Point mutations in a minibinder against an HD domain-containing protein

The starting design is an 89-residue minibinder that lays its first two helices against an HD domain-containing protein from Methanomicrobiaceae. Every structure and binding effect described here is computed, not measured.

Target sequence: MREQDCIDLLRRAGCSEGVIAHCRAVRDLALTYATDPLVDRDLVEAGALLHDIGRGVTHDIHHAEVGAEMCRSFGLDEAIVAIVERHIGAGLTADECSLLNLTPRDCMPRRLEEKIVAHADNLVKGTRVITMEGRMLHAVALPRRQRKRICRLGQEMELFR

Starting design: NKLSPRMKALFERLAAKVLQHVDQMPDPAHVRLLFKAAMHMLDVIEDNAERVKLTPEEHEELVDDLAAMVRGGATLDELRAEAERVLLQ

The predicted pose of the binder on its target:
């Protein structure tokens, strides 16, 4: 998908210009992690641009699930859908989803492209790139398992930069 | 699994205090050390909530002391040991 096609979908979904600017910033950072020759850079770019599409409907934690459903309804590749579905923090287990009143589905990133987008999203606040330490200090109120998973994802991603 | 509202507020205060120090640390190695010590401090507090008797202000003072130790060349093991000593006294 070309960038303009992704932006058009974000606007069709009701995303604000602030959300679109955030998605562009996440895409820019995500591509800096897309260094392995086997990484599908077009998938990383489209996934990063579209990851917050559900914010056209809701700004709460349901935006990942809602966004994945929107991407399916638009007929997008399941690889893009998976990136959107699995981008919250460093992923959510089915049990964690159930506790948050989400569909009790395993939303852990698995492919490198999914991990790259989730991690890049963790390091962008609004449109500003922040440090891993800054991200973790903004996450101190999350359950410890989720905080540590975010930290471990960042450690893993530094191998690809 | 969830932090109580009091514990959540405490952790947010401690994070703000750590950020104040980090903003004044030009050496990235010092930032990483203080961060790791702070995360250990949160783990100790969470695992020992009924035993830790510090006021919120005393927790903040501990962050100040850990930051001073980082600037003074303390190792991560020394930082963790000091956090445990103060929190579990």
């Amino acid at each position: 998908m070309r960038e303009q096609d992704c932006i058009d979908l974000l606007r069709r979904a009701g995303c604000s210009e602030g959300v679109i600017a955030h998605c562009r910033a996440v895409r820019d950072l995500a591509l800096t992690y897309a260094t392995d020759p086997l990484v599908d850079r077009d998938l990383v770019e489209a996934g990063a641009l579209l990851h917050d599409i559900g914010r056209g409907v809701t700004h709460d934690i349901h935006h990942a699930e809602v966004g994945a459903e929107m991407c399916r309804s638009f007929g997008l590749d399941e690889a893009i859908v998976a990136i959107v579905e699995r981008h919250i923090g460093a992923g959510l287990t089915a049990d964690e989803c159930s506790l948050l009143n989400l569909t009790p589905r395993d939303c852990m990133p698995r492919r490198l492209e999914e991990k790259i987008v989730a991690h890049a999203d963790n390091l962008v606040k609004g449109t500003r790139v922040i440090t891993m330490e800054g991200r973790m200090l903004h996450a101190v109120a999350l359950p410890r398992r989720q905080r540590k998973r975010i930290c471990r994802l960042g450690q893993e991603m530094e191998l690809f930069r | 699994n969830k932090l109580s509202p009091r514990m959540k507020a405490l952790f947010e205060r401690l994070a703000a205090k750590v950020l104040q120090h980090v903003d004044q640390m030009p050496d990235p190695a010092h930032v990483r050390l203080l961060f790791k010590a702070a995360m250990h401090m949160l783990d100790v507090i969470e695992d020992n909530a009924e035993r830790v008797k510090l006021t919120p202000e005393e927790h903040e003072e501990l962050v100040d002391d850990l930051a001073a130790m980082v600037r003074g060349g303390a190792t991560l093991d020394e930082l963790r040991a000091e956090a445990e000593r103060v929190l579990l006294q």

On binder helix 1, Lys8, Phe11, Ala15, Val18 and Leu19 cover a nonpolar patch formed by target Leu137, Val140 and Ala141, joined by Leu3 from the N-terminal loop. On helix 2, Val31, Phe35 and Leu42 run along target Glu133, Met136 and Val140. Further along that helix, Asp43, Glu46 and Asp47 face a basic cluster of target Arg144, Arg147 and Lys148. Each variant makes one mutation in the reference, the best binder design so far, and is compared with it.

Variant 1. With Glu46Tyr, predicted affinity falls. The glutamate on helix 2 rests against target Arg144 and forms a salt bridge with Arg147, whereas the tyrosine variant cannot be placed reliably. Losing a negative charge beside these arginines is the likely cost.

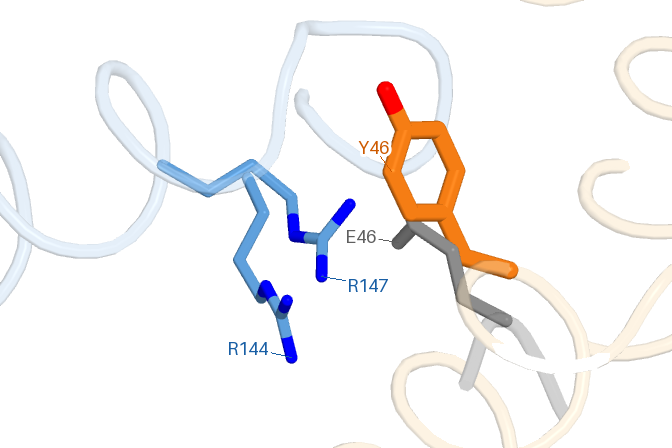
Glu46Tyr beside target Arg144 and Arg147, with the old side chain in gray, the new one in orange and target residues in blue. These views use one predicted model apiece and draw its polar contacts as dashes; the text follows the consensus of the predictions, so the two can differ.

Variant 2. Ala15Met underperforms in silico. The alanine's methyl group on helix 1 fits against target Leu137 and Val140, and with methionine the binding mode becomes uncertain. There may be too little room here for a long side chain, even a nonpolar one.

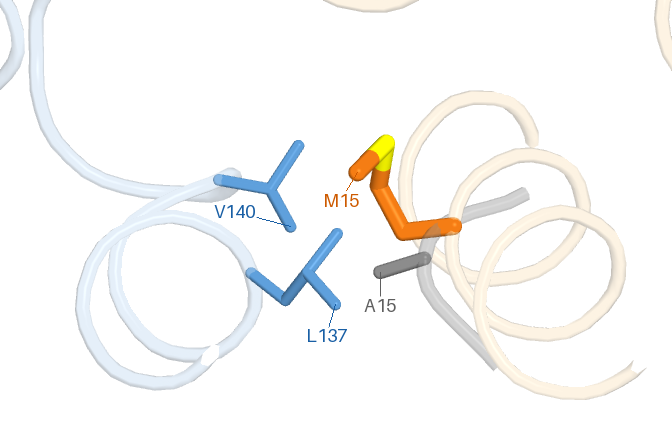
Ala15Met with target Leu137 and Val140.

Variant 3. The Leu19Val variant is expected to be a weaker binder. Leucine reaches from helix 1 to target Leu137, and no dependable complex emerges with valine. Valine is shorter and branches next to the backbone, so it may both reach less well and suit the helix less.

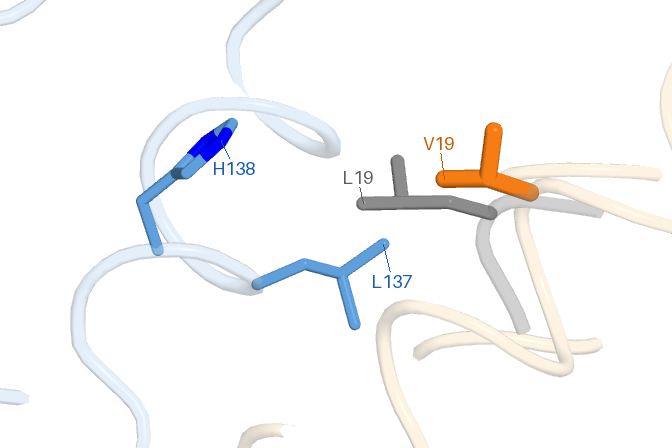
Leu19Val laid onto the reference pose, near target Leu137 and His138.

Variant 4. Glu12Ser lowers predicted affinity. This helix 1 glutamate only grazes target Val140 and Ala141, yet the serine variant has no well-defined placement. Such light contacts do not explain the result, though serine's lower helix propensity could contribute.

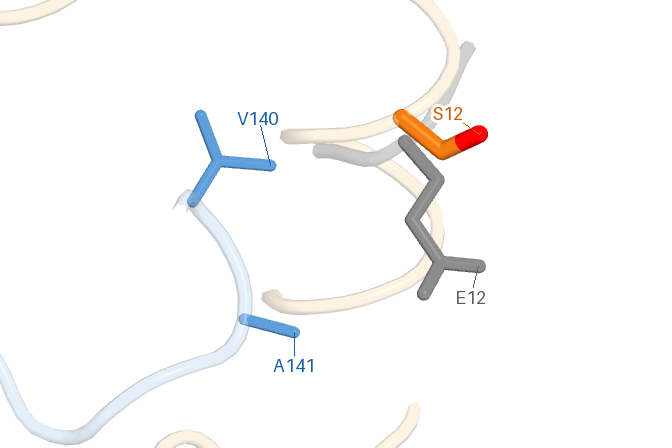
Glu12Ser superposed on the reference pose, with target Val140 and Ala141.

Variant 5. Asp43Tyr underperforms the reference in silico. From helix 2, the aspartate forms salt bridges with target Arg144, Arg147 and Lys148. A neutral ring cannot replace that charge pairing, which probably explains why the variant's position on the target is uncertain.

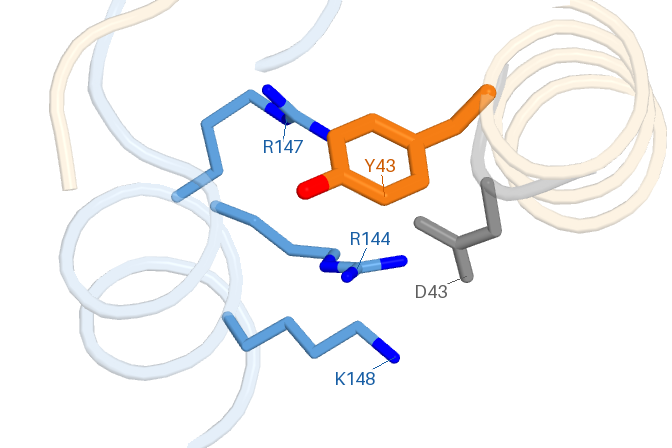
Asp43Tyr laid onto the reference pose, among target Arg144, Arg147 and Lys148.

Variant 6. For Glu46Trp, predicted affinity drops. The salt bridge to target Arg147 is no longer possible, and the modelled complex is unreliable. Aromatic rings can stack against arginine, but here that appears a poor substitute for a carboxylate.

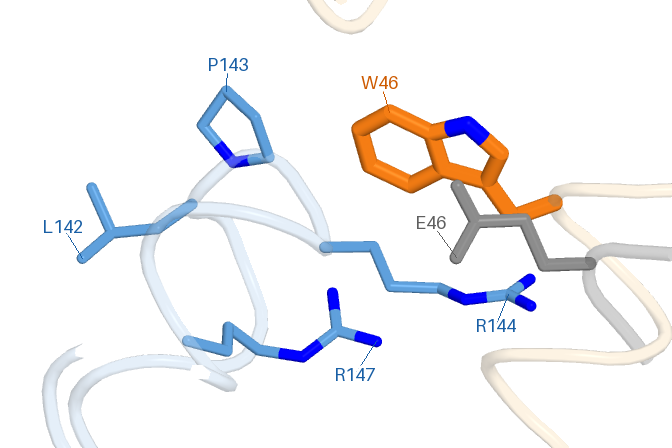
Glu46Trp with target Leu142, Pro143, Arg144 and Arg147.

Variant 7. Asp43Trp is expected to give a weaker binder. Like tyrosine, tryptophan removes the charge facing the target's basic cluster and leaves the docking unresolved. Both replacements are also bulky, so lost charge and crowding cannot be told apart.

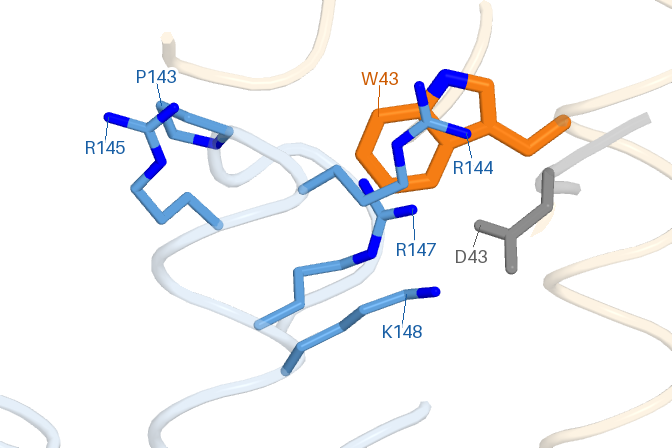
Asp43Trp superposed on the reference pose, near target Arg144, Arg147 and Lys148.

Variant 8. With Lys2Asn, predicted affinity rises. The lysine in the binder's N-terminal loop has no lasting contact with the target, while asparagine brushes target Pro143. That touch hardly explains the gain, though removing a positive charge near a basic surface may help. This variant becomes the reference.

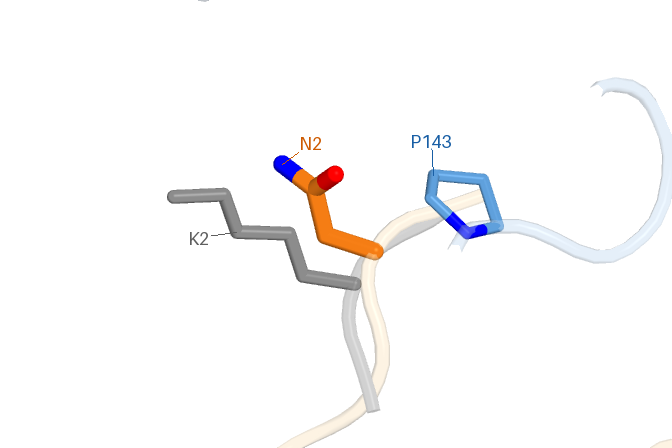
Lys2Asn beside target Pro143.

Variant 9. Phe35Lys sends predicted affinity sharply down. The ring on helix 2 lies against target Glu133 and Met136, and the lysine variant finds no trustworthy fit. Although lysine could in principle pair with that glutamate, burying a charge beside the methionine probably costs more than it returns.

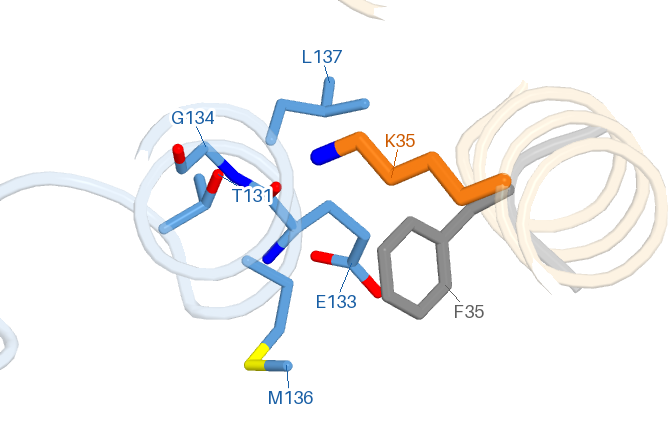
Phe35Lys laid onto the reference pose, near target Glu133, Met136 and Leu137.

Variant 10. The Phe11Asp variant is expected to be a much weaker binder. Phenylalanine on helix 1 covers target Val140, and with aspartate the binder cannot be positioned with confidence. A small charged group presumably leaves this hydrophobic surface poorly covered.

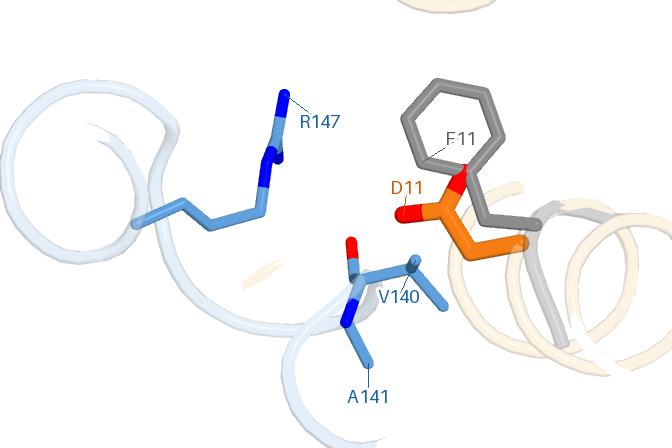
Phe11Asp superposed on the reference pose, with target Val140, Ala141 and Arg147.

Variant 11. Leu19Gln outperforms the reference in silico. Glutamine lies against target Leu137 just as leucine does, so the contacts alone do not account for the gain. Unlike valine, it keeps reach and suits a helix, and its amide may tolerate partial exposure better than leucine. The mutation is carried forward with Lys2Asn.

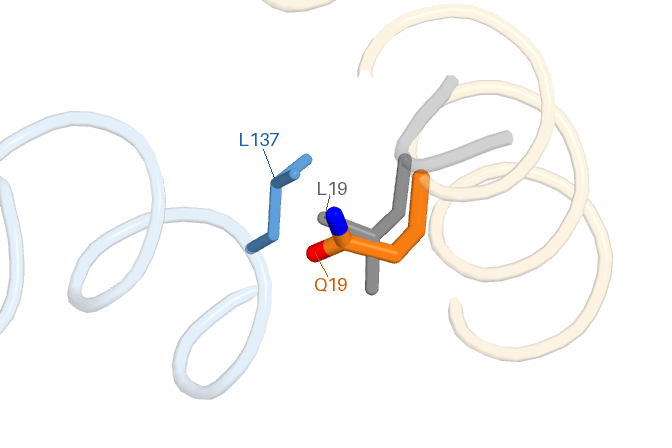
Leu19Gln beside target Leu137.

Variant 12. Predicted affinity falls with Leu3Tyr. In the N-terminal loop, tyrosine keeps leucine's contact with target Ala141, adds one with Leu142 and hydrogen-bonds to Arg147. These additions leave the loss unexplained, and show that a richer set of contacts need not mean a better prediction.

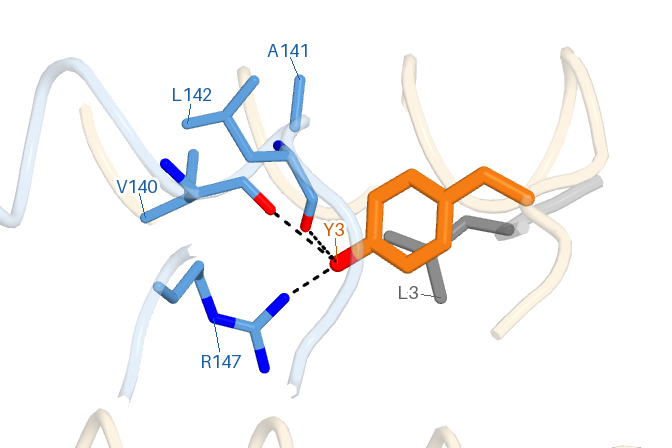
Leu3Tyr with target Val140, Ala141, Leu142 and Arg147.

Variant 13. Phe11Gln underperforms by a wide margin in silico. The ring over target Val140 is gone, and the binding geometry is again uncertain. Since a neutral polar residue also fares badly, the loss of hydrophobic bulk seems to matter beyond aspartate's charge.

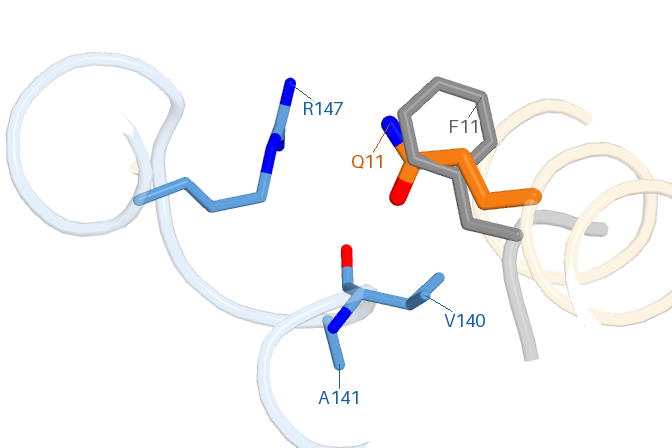
Phe11Gln with target Val140, Ala141 and Arg147.

Variant 14. Asn1Asp leaves predicted affinity about the same. The binder's first residue skims target Pro143 as asparagine, and both Pro143 and Arg144 as aspartate. The chain end is probably too mobile to profit from the added charge, and the reference keeps Asn1.

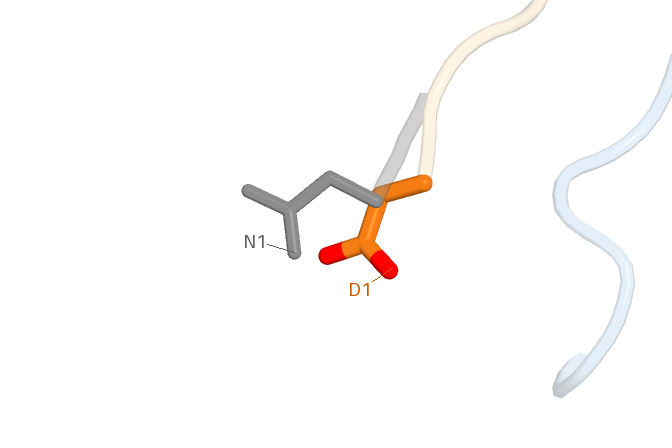
Asn1Asp, with no target residue near enough to be drawn.

Variant 15. Glu46Tyr, now alongside Lys2Asn and Leu19Gln, again lowers predicted affinity. This time tyrosine is seen resting against target Arg144, but without the salt bridge to Arg147. Binder Ala15 also loses contact with target Leu137. Together with the earlier aromatic variants, this suggests that position 46 needs its charge as well as its packing.

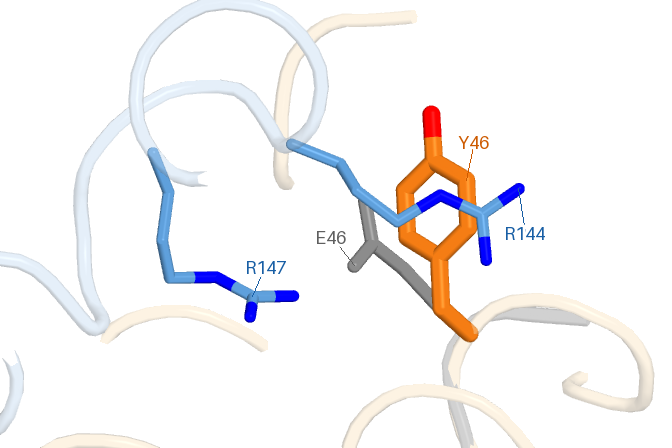
Glu46Tyr beside target Arg144 and Arg147.

Variant 16. Val18Trp is expected to make a weaker binder. Either side chain meets target Leu137, but contacts shift elsewhere. On helix 2, Val31 gains contact with target Glu133 and Phe35 with target Cys151, while on helix 1, Glu12 loses target Ala141 and Ala15 loses target Leu137. The large ring may lever helix 1 away from the nonpolar patch.

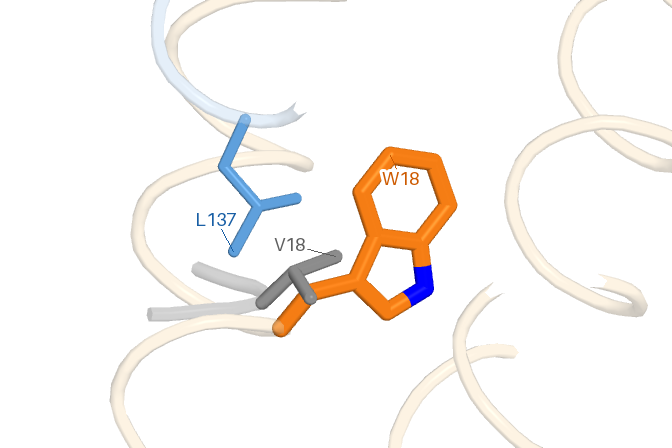
Val18Trp beside target Leu137.

Variant 17. With Leu42Lys, predicted affinity falls steeply. Leucine on helix 2 presses against target Val140, and the lysine variant yields no convincing arrangement. As at binder position 11, a charge appears poorly tolerated against this valine.

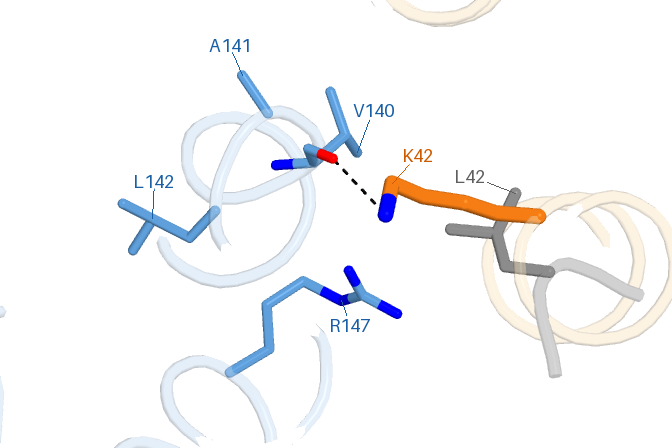
Leu42Lys with target Val140, Ala141, Leu142 and Arg147.

Variant 18. The Phe35Val variant is expected to be a much stronger binder. Valine keeps the contact with target Glu133 and exchanges Met136 for Leu137. Around it, binder Val31 and Arg32 gain contact with target Glu133, and binder Met39 with target Met136. A smaller side chain that, unlike lysine, stays nonpolar seems to let helix 2 settle closer. The mutation is kept.

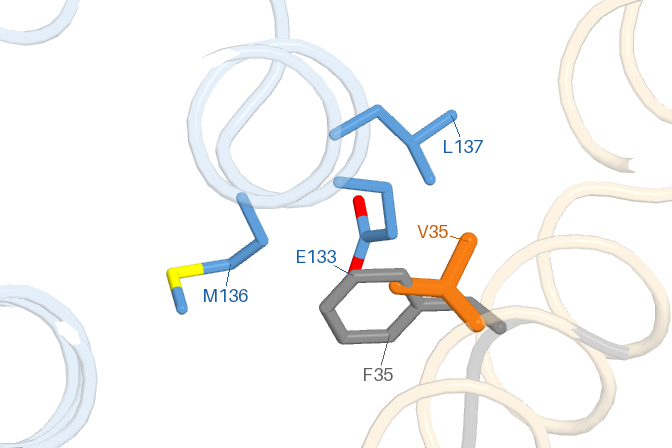
Phe35Val with target Glu133, Met136 and Leu137.

The best design overall is variant 18, which carries Lys2Asn, Leu19Gln and Phe35Val. It far outperforms the starting design in silico, and its interface is predicted with confidence.

Final design: NNLSPRMKALFERLAAKVQQHVDQMPDPAHVRLLVKAAMHMLDVIEDNAERVKLTPEEHEELVDDLAAMVRGGATLDELRAEAERVLLQ

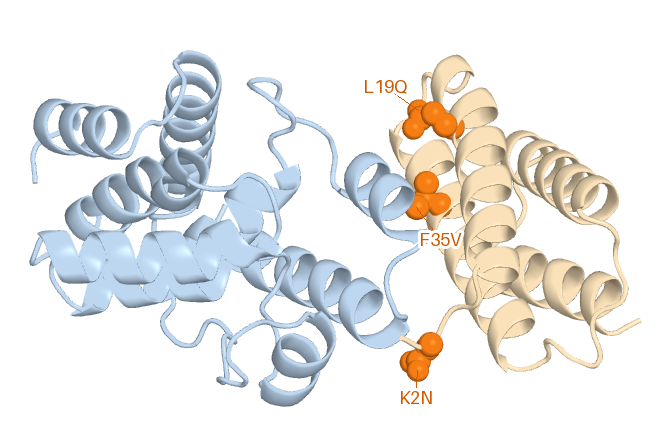
The whole final complex, with the target in pale blue, the binder in pale orange and the side chains of Lys2Asn, Leu19Gln and Phe35Val as orange spheres.

Against this target, the predictions favor nonpolar cover over Leu137, Val140 and Ala141, next to acidic partners for Arg144, Arg147 and Lys148. On the binder, that means hydrophobic Phe11 and Leu42 around target Val140, and carboxylates at 43 and 46. Binder Asp47 also pairs with target Arg144, though no variant tests it.

Where the binder's helices lie close to the target, compact side chains are favored: alanine at 15 and valine at 18 and 35, the last giving the largest predicted gain. Position 19 does best with glutamine, and the N-terminal loop with Asn2 and Leu3. The predictions argue against polar residues at 11, lysine at 35 or 42, aromatic rings in place of the acids at 43 and 46, extra bulk at 3, 15 or 18, and shortening to serine at 12 or valine at 19.